# Side-chain swaps in a minibinder against a nicotinate-nucleotide adenylyltransferase

A tyrosine, flanked in its loop by a tryptophan and a histidine, marked one side of the binding site on a probable nicotinate-nucleotide adenylyltransferase from a Lachnospiraceae bacterium. The binder was a helical protein of 94 residues. All structures and binding effects reported here were computed, and none was measured.

Target sequence: MFVSGKQGGNRTMDKKKVGILGGTFDPVHLGHLILAENAYSQFGLDVVLLMPSGNPPHKSAGEITSKEHRNTMVQLAIDDNRHLKLSVFEQERDGYIYTADTLKLLRENNEDCDYYFIVGGDALMSMDKWYHPERIFAQAVVLAAVRDDVDDVALKERAEFYKQNYNADVRLLKIPAVEISSSVIRDRVNAGKSIKYLVPKDVERYIYNNKLYS

Starting binder sequence: GKEEIIEKAKELIREGQERFDELSKGSDDEALYYQLEGIMQYLKELMIELYKKYGDELSEEKRERAEEILEEILKAQNFEEMKALVEELLKIFS

In silico complex, binder last:
């Protein structure tokens, strides 16, 4: 593990539980932090890595904020939280890296870790359309976000589908019913509208000081 | 066969273009992101297979060019770069 805060000596049965929250983080926002914190607390994780993409697949169609800016904003967002960490793992690769390969490399380099891959509920609904999703299921427990104020029957049925058809370990991650998106934030900044409380204070200041999204 | 690989690659390009277009409009849709990621990986694997199985059928000049393009595909930074390279490689095998 490139980050390992716990050592149990001869702990052959206790593995460090590491959450992975991928994304572009353009910018990181409270929705991301809520998701990561709830994954940490609900599943007894030891750390959650926020892992910004290096080469987003849609980069050429429009300019995306530099990885340096995105990394800085993530670090600012999590500075007050010891169990959330920035990981630039995917950014250190040449070209594009597929999620299953990221998880495989992490496991190969960190045999004392169990990985928990965090996705939104809408992503889980179509995960069987991803490239070889069985490779992801083989590398990690999948935590799929669901609103804690609804009984999402469709999502539960979908999780069961993956359990039965892919031998997957899929668990539901309950989160508060709050919808925040990076695209809405970018649009608000461009329109001169407030983004207060959609992002942490230091991220808000960083966005304005660097004239991002204007 | 060769034609099947070529047709599957063309299908993946069309599907990838649809997802790329939605994401380029500013969508934060996580599902589209991962689906496009997967399409790119499929394209890489199909082009590796195409070259491995049928590269020896090409003239030496075409084989060298195909190998160069394949190496660029494996290093492609985004979908539009990969699409252009894949289309060029498919022409060599057509």
């Amino acid at each position: 593990m490139f980050v390992s805060g716990k050592q149990g000596g001869n702990r052959t049965m206790d593995k460090k539980k590491v959450g992975i929250l991928g994304g572009t983080f353009d910018p990181v926002h409270l929705g991301h932090l809520i998701l990561a914190e709830n994954a940490y607390s609900q599943f007894g994780l030891d750390v959650v890595l926020l892992m910004p993409s290096g080469n987003p697949p849609h980069k050429s169609a429009g300019e995306i904020t530099s990885k340096e800016h995105r990394n800085t904003m993530v670090q600012l967002a999590i500075d007050d939280n010891r169990h959330l960490k920035l990981s630039v793992f995917e950014q250190e690769r040449d070209g594009y890296i597929y999620t299953a390969d990221t998880l495989k490399l992490l496991r190969e380099n960190n045999e004392d870790c169990d990985y928990y891959f965090i996705v939104g509920g809408d992503a889980l609904m179509s995960m069987d359309k991803w490239y070889h999703p069985e490779r992801i299921f083989a590398q990690a427990v999948v935590l799929a976000a669901v609103r804690d104020d609804v009984d999402d029957v469709a999502l539960k049925e979908r999780a069961e589908f993956y359990k039965q058809n892919y031998n997957a370990d899929v668990r539901l991650l309950k989160i508060p019913a709050v919808e925040i998106s990076s695209s809405v934030i970018r649009d608000r900044v461009n329109a001169g509208k407030s983004i207060k409380y959609l992002v942490p204070k230091d991220v808000e200041r960083y966005i304005y000081n660097n004239k991002l999204y204007s | 066969g060769k034609e099947e690989i070529i047709e599957k690659a063309k299908e993946l390009i069309r599907e990838g273009q649809e997802r790329f277009d939605e994401l380029s409009k500013g969508s934060d849709d996580e599902a589209l992101y991962y689906q496009l990621e997967g399409i790119m990986q499929y394209l890489k694997e199909l082009m590796i297979e195409l070259y491995k199985k049928y590269g020896d059928e090409l003239s030496e000049e075409k084989r060298e060019r195909a190998e160069e393009i394949l190496e660029e595909i494996l290093k492609a930074q985004n979908f539009e770069e990969m699409k252009a390279l894949v289309e060029e490689l498919l022409k060599i095998f057509s």

That tyrosine was the target's Tyr131. In the starting model, binder helix 2 ran past it and the target's Tyr96 to Thr99 stretch, while several binder residues met target Pro57 and His58. Each mutant was built on, and compared with, the best design so far, called the incumbent.

## Helix 3, helix 2 and the connecting loops

With Leu74 swapped to Glu in helix 3, the binder's predicted affinity rose sharply. The leucine had made no lasting contact, and the glutamate only grazed target Asp94 and Gly95. Elsewhere, binder Met40 reached target Tyr98 and binder Gln41 gained a hydrogen bond to target Asp101, although binder Asp28 lost some contacts. The benefit may have been indirect, since the glutamate's own contacts did not explain it. This mutant became the incumbent.

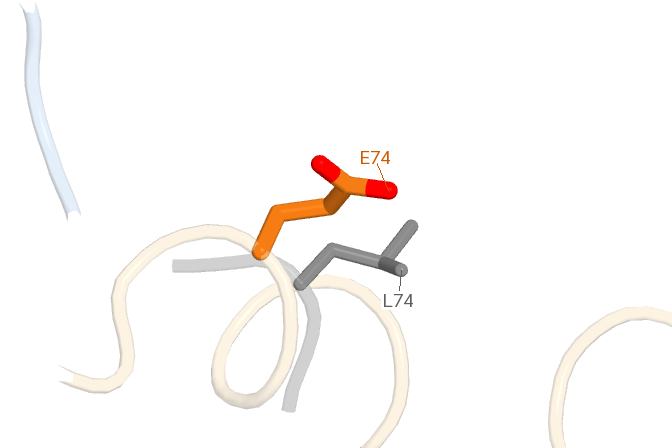
Leu74 to Glu, with the old side chain in gray and the new one in orange; target residues, blue in the close-ups, are too distant to be drawn here. Throughout, dashed lines are the polar contacts of just the one model drawn; only those that persist from model to model count as bonds in the text.

The binder was next altered by Asp28 to Asn and Gln41 to Leu, and its modelled grip loosened. In the loop before helix 2, Asn28 rested against target Ser181 without the aspartate's hydrogen bonds to Ser181 and Ser183. Leu41 stayed against target Tyr98 and Tyr131 but could not hydrogen-bond to Asp101. Binder Glu37 also lost its bonds to target Thr99, so several polar losses could have contributed.

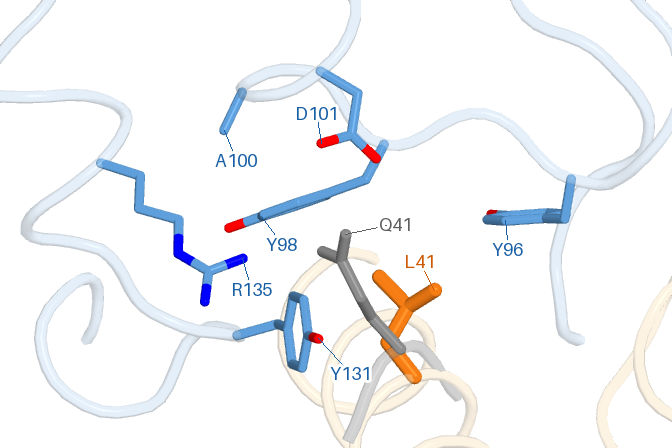
Gln41 to Leu, with target Tyr98, Asp101, Tyr131 and Arg135.

The Gly38 to Glu mutant, in the middle of helix 2, was expected to bind far more weakly than the incumbent. Glycine had only brushed target Tyr131. Glutamate reached target Tyr98 and Trp130 and hydrogen-bonded to Thr99 and the Tyr131 backbone, but binder Gln41 and Glu45 lost hold of Tyr131. In this setting, making room for the larger, charged side chain apparently cost more than it returned.

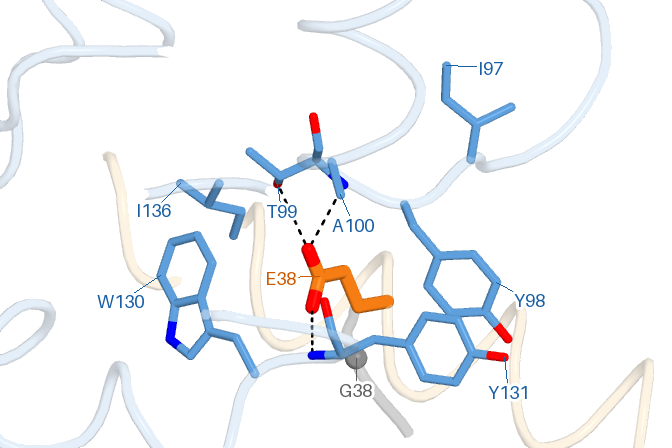
Gly38 to Glu, with target Tyr98, Thr99, Trp130 and Tyr131.

When the loop swaps Asp29 to Ser and Ala76 to Gly were applied, computed binding went down. Ser29 removed a negative charge from near target Asp122, ordinarily a helpful change. Gly76, however, lost the alanine's backbone hydrogen bond to target Tyr96, and binder Gln77 lost its own to target Asn55. Glycine may have made that loop too flexible, though the swaps were not separated.

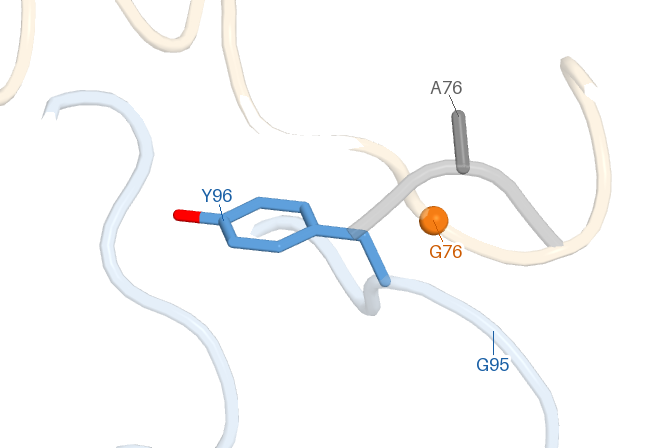
Ala76 to Gly, with target Gly95 and Tyr96.

Under Leu23 to Glu and Phe79 to Tyr, the predicted interaction was disfavoured. Leu23 in helix 1 had lain against target His58, whereas the glutamate found no steady partner. Tyr79 in helix 4 kept the backbone hydrogen bond to target Pro57. Binder Asp28 gained salt bridges to target Lys59 and Arg186, but these apparently did not offset the losses, which included the nonpolar cover on His58.

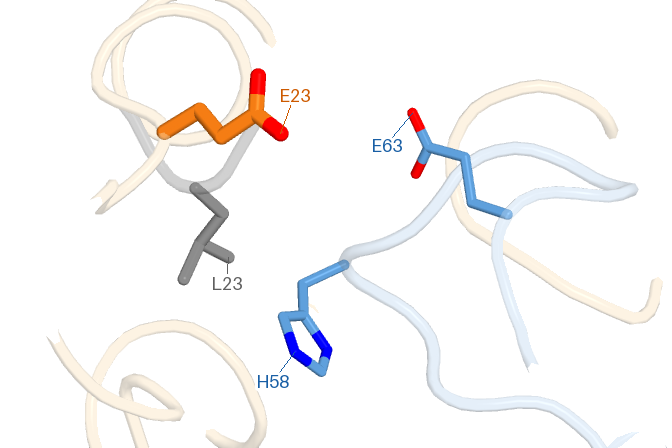
Leu23 to Glu, with target His58 and Glu63.

For the binder carrying Gln41 to Arg and Glu74 to Leu, modelled association was strongly disfavoured relative to the incumbent. Arg41 replaced the hydrogen bond to target Asp101 with a salt bridge but left Tyr131. Leu74 only grazed target Gly95. Because that swap undid the earlier large gain, it probably contributed, and the arginine could not be judged alone.

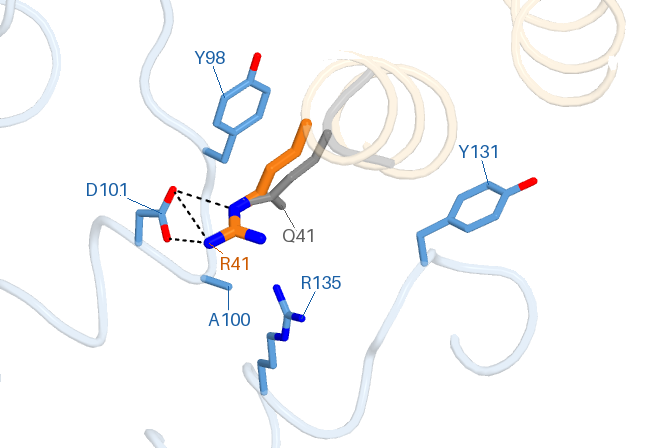
Gln41 to Arg, with target Tyr98, Asp101, Tyr131 and Arg135.

## Along the face of helix 2

With Tyr33 swapped to Leu and Lys44 to Met, predicted affinity rose. Tyr33 had spanned target Pro56, Pro57 and His58, while the smaller leucine touched only Pro57. Lys44 had scarcely reached target Tyr98, but methionine settled against it. An uncharged, flexible chain plausibly suited that ring, although neither swap could be credited alone. Both were carried into the new incumbent.

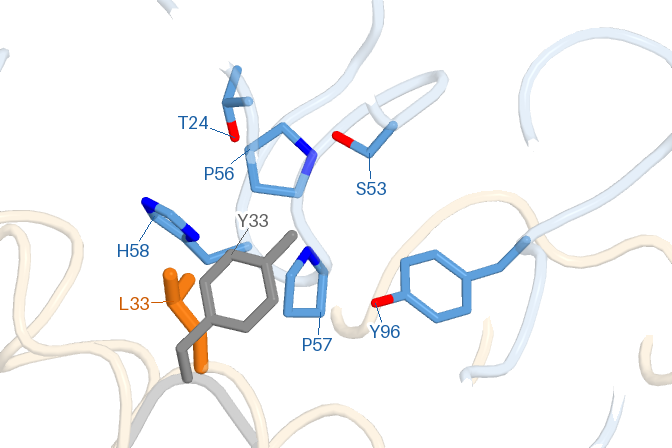
Tyr33 to Leu, with target Pro56, Pro57, His58 and Tyr96.

The binder was then altered by Gln35 to Glu and Tyr42 to Asn, which loosened its computed grip. Glu35 kept the hydrogen bond to target Ser126, and Asn42 still touched target Tyr131. Binder Gln77 slipped away from target Gly95. The contacts explained little, though asparagine offers an aromatic neighbour less surface than tyrosine does.

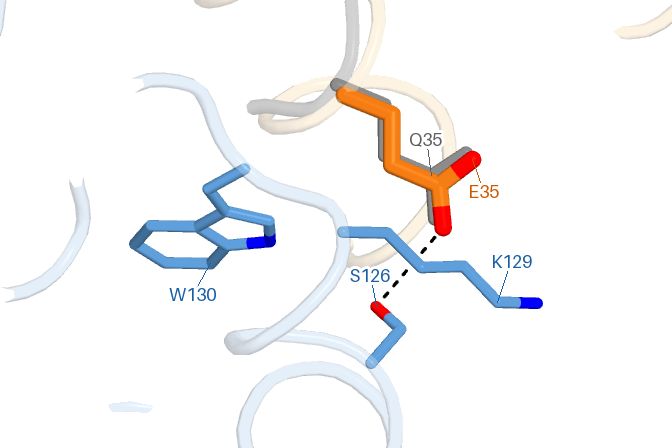
Gln35 to Glu, with target Ser126, Lys129 and Trp130.

The mutant with Leu33 to Val and Glu37 to Asp was expected to bind much more weakly. Val33 remained against target Pro57. Glu37 had hydrogen-bonded to target Tyr96 and to both the side chain and backbone of Thr99. Aspartate, one carbon shorter, kept the Tyr96 bond but lost Tyr98 and Thr99. Insufficient reach was the likeliest cause, although valine also sits less comfortably in a helix.

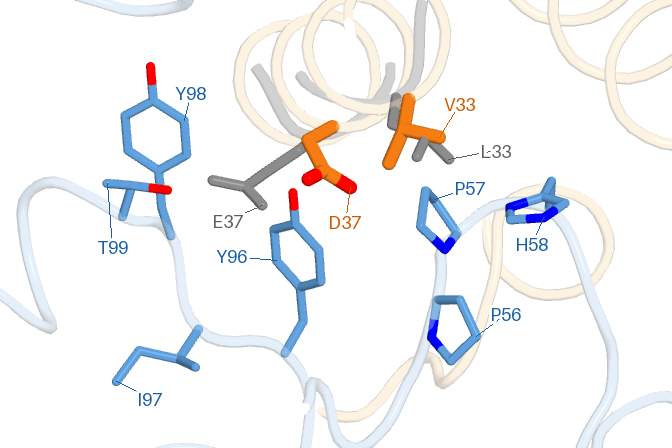
Glu37 to Asp and Leu33 to Val, with target Pro57, Tyr96, Tyr98 and Thr99.

When Gly38 to Glu was applied again, now alongside Leu33 and Met44, predicted binding stayed about flat. This time the glutamate lay against target Trp130 and Tyr131 and hydrogen-bonded to the backbone of Tyr131 and His132. Binder Leu12 and Glu15 in helix 1 gained contact with Tyr131 as binder Gln41 and Glu45 gave it up. The exchange appeared roughly even, and the incumbent stayed.

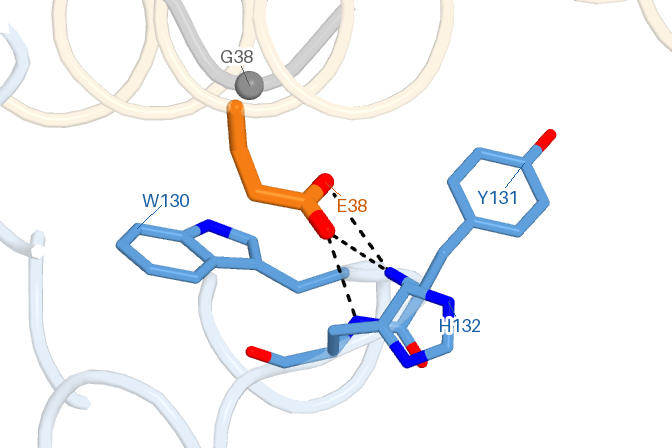
Gly38 to Glu, with target Trp130, Tyr131 and His132.

Under Ala31 to Ile and Tyr42 to Met, the modelled interaction was strongly disfavoured. Ala31 had lightly touched target Asp122, Ala123 and Ser126. Isoleucine pressed against Ser126, and neighbouring binder Glu30 lost contact with target Ala123, suggesting crowding. Met42 kept target Tyr131 and added His132, while binder Gln41 lost both Tyr131 and Asp101. Either swap may have contributed.

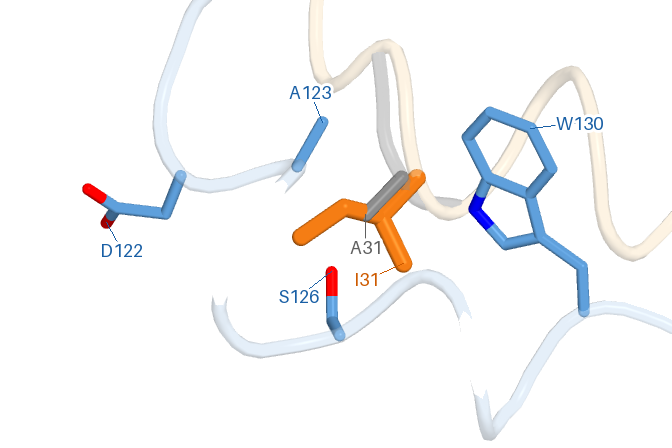
Ala31 to Ile, with target Asp122, Ala123, Ser126 and Trp130.

For the binder carrying Tyr42 to Asn alone, computed association fell far below the incumbent's. Like the tyrosine, asparagine touched target Tyr131, and the only listed loss was binder Gln77's backbone bond to target Asn55. With Gly38 still a helical turn away, the smaller side chain may have left the area poorly filled, but the contacts did not account for so large a drop.

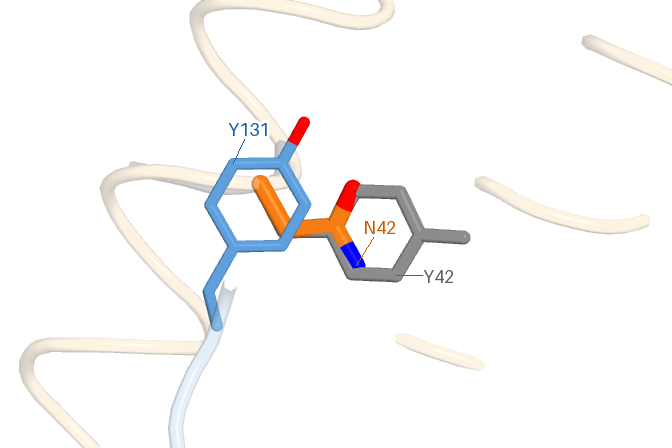
Tyr42 to Asn, with target Tyr131.

With Gln35 swapped to Glu alone, predicted affinity fell steeply. The glutamate kept the hydrogen bond to target Ser126 and touched Lys129 without forming a salt bridge. Like charges drew close, binder Arg19 to target Lys129 and binder Asp29 to target Asp122, and binder Glu45 lost its salt bridge to target Arg135. The added charge may have unsettled the interface. Why this swap and Tyr42 to Asn cost less together than singly was unclear.

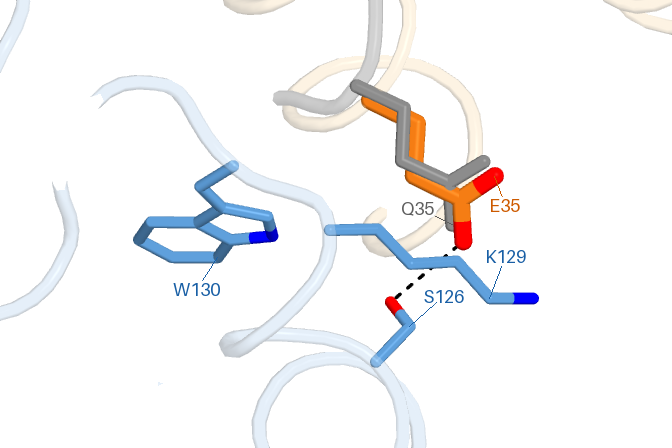
Gln35 to Glu, with target Ser126, Lys129 and Trp130.

## The serine patch and the aromatic contacts

The binder was altered by Asp28 to Arg and Leu36 to Tyr, and its predicted grip was greatly loosened. Asp28 had hydrogen-bonded to target Ser182 and Ser183, and Leu36 had lain against target Pro57 and His58. The mutant could not be placed reliably, so its contacts were unknown. Arginine would be a poor substitute for a carboxylate near target Arg186, and tyrosine may have been too bulky, but both reasons were conjecture.

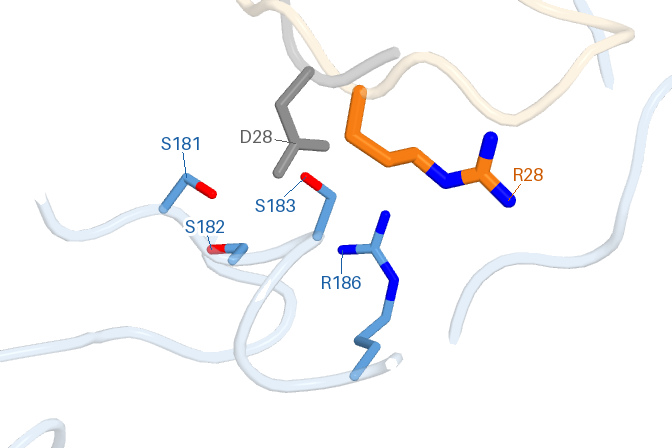
Asp28 to Arg, with target Ser181, Ser182, Ser183 and Arg186.

The mutant with Gln41 to Ala and Met44 to Ala was expected to bind far more weakly. Ala41 still touched target Tyr98 and Tyr131 but offered no hydrogen bond to Asp101, and Ala44 no longer reached Tyr98. Binder Glu45 also lost its salt bridge to target Arg135. This stretch of helix 2 appeared to need longer side chains at one or both positions.

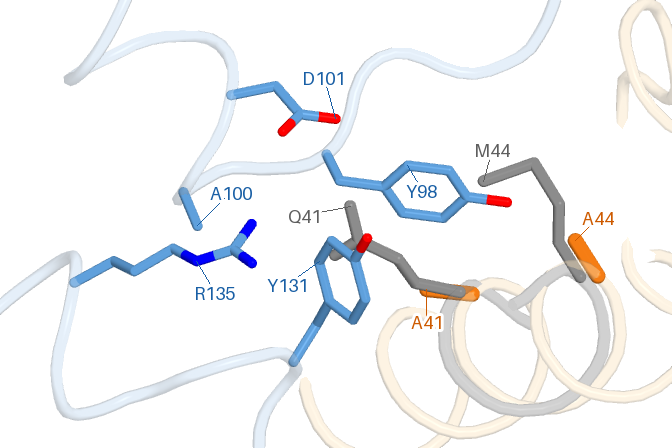
Gln41 to Ala and Met44 to Ala, with target Tyr98, Asp101, Tyr131 and Arg135.

When Ala31 to Leu was applied, computed binding dropped sharply. Where alanine had made only light contact, leucine pressed on target Ala123, and binder Glu30 lost that residue, as it had with Ile31. This single swap supported the inference that the position had little room for a large side chain.

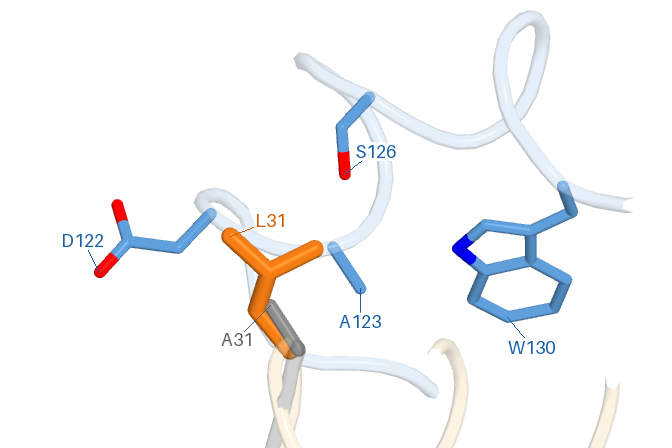
Ala31 to Leu, with target Asp122, Ala123, Ser126 and Trp130.

Under Gly38 to Glu and Tyr42 to Asn together, the predicted interaction was favoured. Glu38 again lay against target Trp130 and Tyr131 and bonded to the backbone of Tyr131 and His132, but now also formed a salt bridge with Arg135. Asn42 left target Tyr131 and hydrogen-bonded to the same arginine. Binder Lys8, Leu12 and Glu15 took up Tyr131 as binder Gln41 and Glu45 released it.

On the same incumbent, Glu38 alone had been neutral and Asn42 alone strongly unfavourable, so the gain belonged to the pair. Removing the bulky ring plausibly let the glutamate meet the arginine. Both swaps were carried forward.

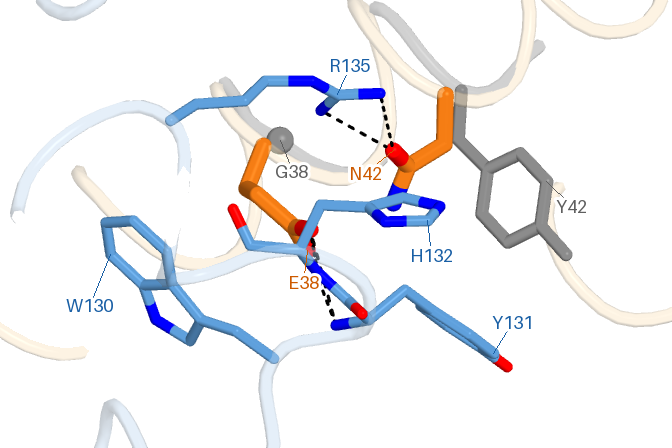
Gly38 to Glu and Tyr42 to Asn, with target Trp130, Tyr131, His132 and Arg135.

For the binder carrying Phe79 to Leu, modelled association was disfavoured relative to the incumbent. The backbone hydrogen bond to target Pro57 survived, but binder Gln77 lost its bond to target Asn55, and binder Asn78 shifted from target Lys59 to Pro57. The phenylalanine may have helped to position this loop from within the binder.

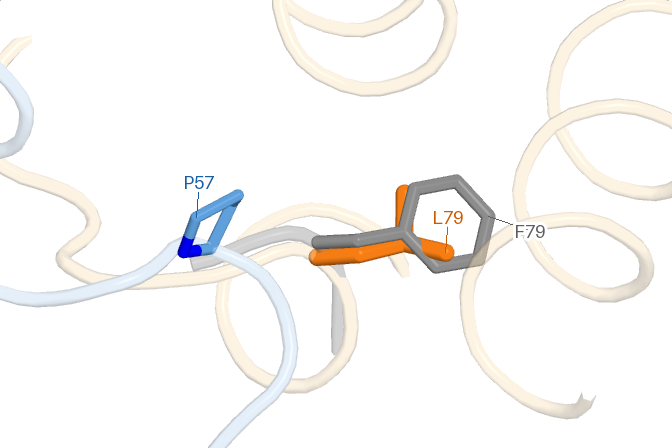
Phe79 to Leu, with target Pro57.

## The resulting interface

The best design overall carried Leu74 to Glu, Tyr33 to Leu, Lys44 to Met, Gly38 to Glu and Tyr42 to Asn. It was predicted to bind far better than the starting binder, with a confidently modelled interface.

Final binder sequence: GKEEIIEKAKELIREGQERFDELSKGSDDEALLYQLEEIMQNLMELMIELYKKYGDELSEEKRERAEEILEEIEKAQNFEEMKALVEELLKIFS

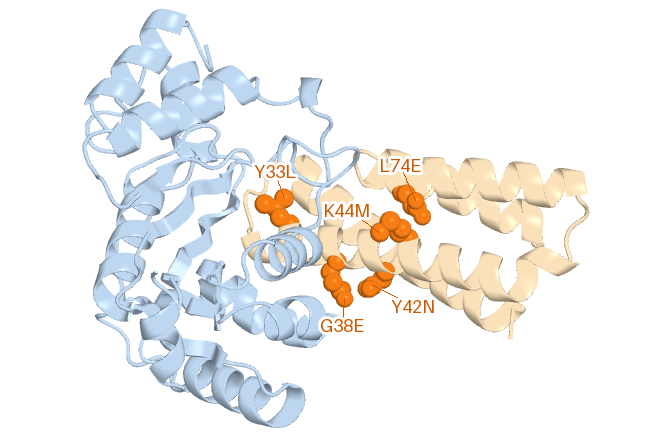
The whole final complex, with the target in pale blue, the binder in pale orange and side chains that differ from the start as orange spheres.

## What the target wanted from a binder

The predictions favoured an interface carried by binder helix 2. Its polar anchors were Glu37, long enough to bond to both target Tyr96 and Thr99, Gln41 facing target Asp101, and Glu38, Asn42 and Glu45 around target Arg135. Glu38 and Asn42 were favoured only together, with helix 1 covering target Tyr131. Nonpolar binder side chains suited the rings: Phe20, Leu23, Leu33 and Leu36 at target Pro57 and His58, Met40 and Met44 at target Tyr98, and Tyr34 at target Phe117 and Trp130.

At the margins, the models favoured binder Asp28 at target Ser183, glutamate over leucine at binder position 74, and an intact binder segment from Ala76 to Phe79 making backbone hydrogen bonds. Single swaps argued against bulk at binder position 31, a negative charge at 35 and leucine at 79. Paired swaps argued, less directly, against shortening binder residues 37, 41 and 44, placing glycine at 76, or replacing Leu23, Asp28 or Leu36. Added contacts alone did not ensure a predicted gain, especially when they displaced existing ones.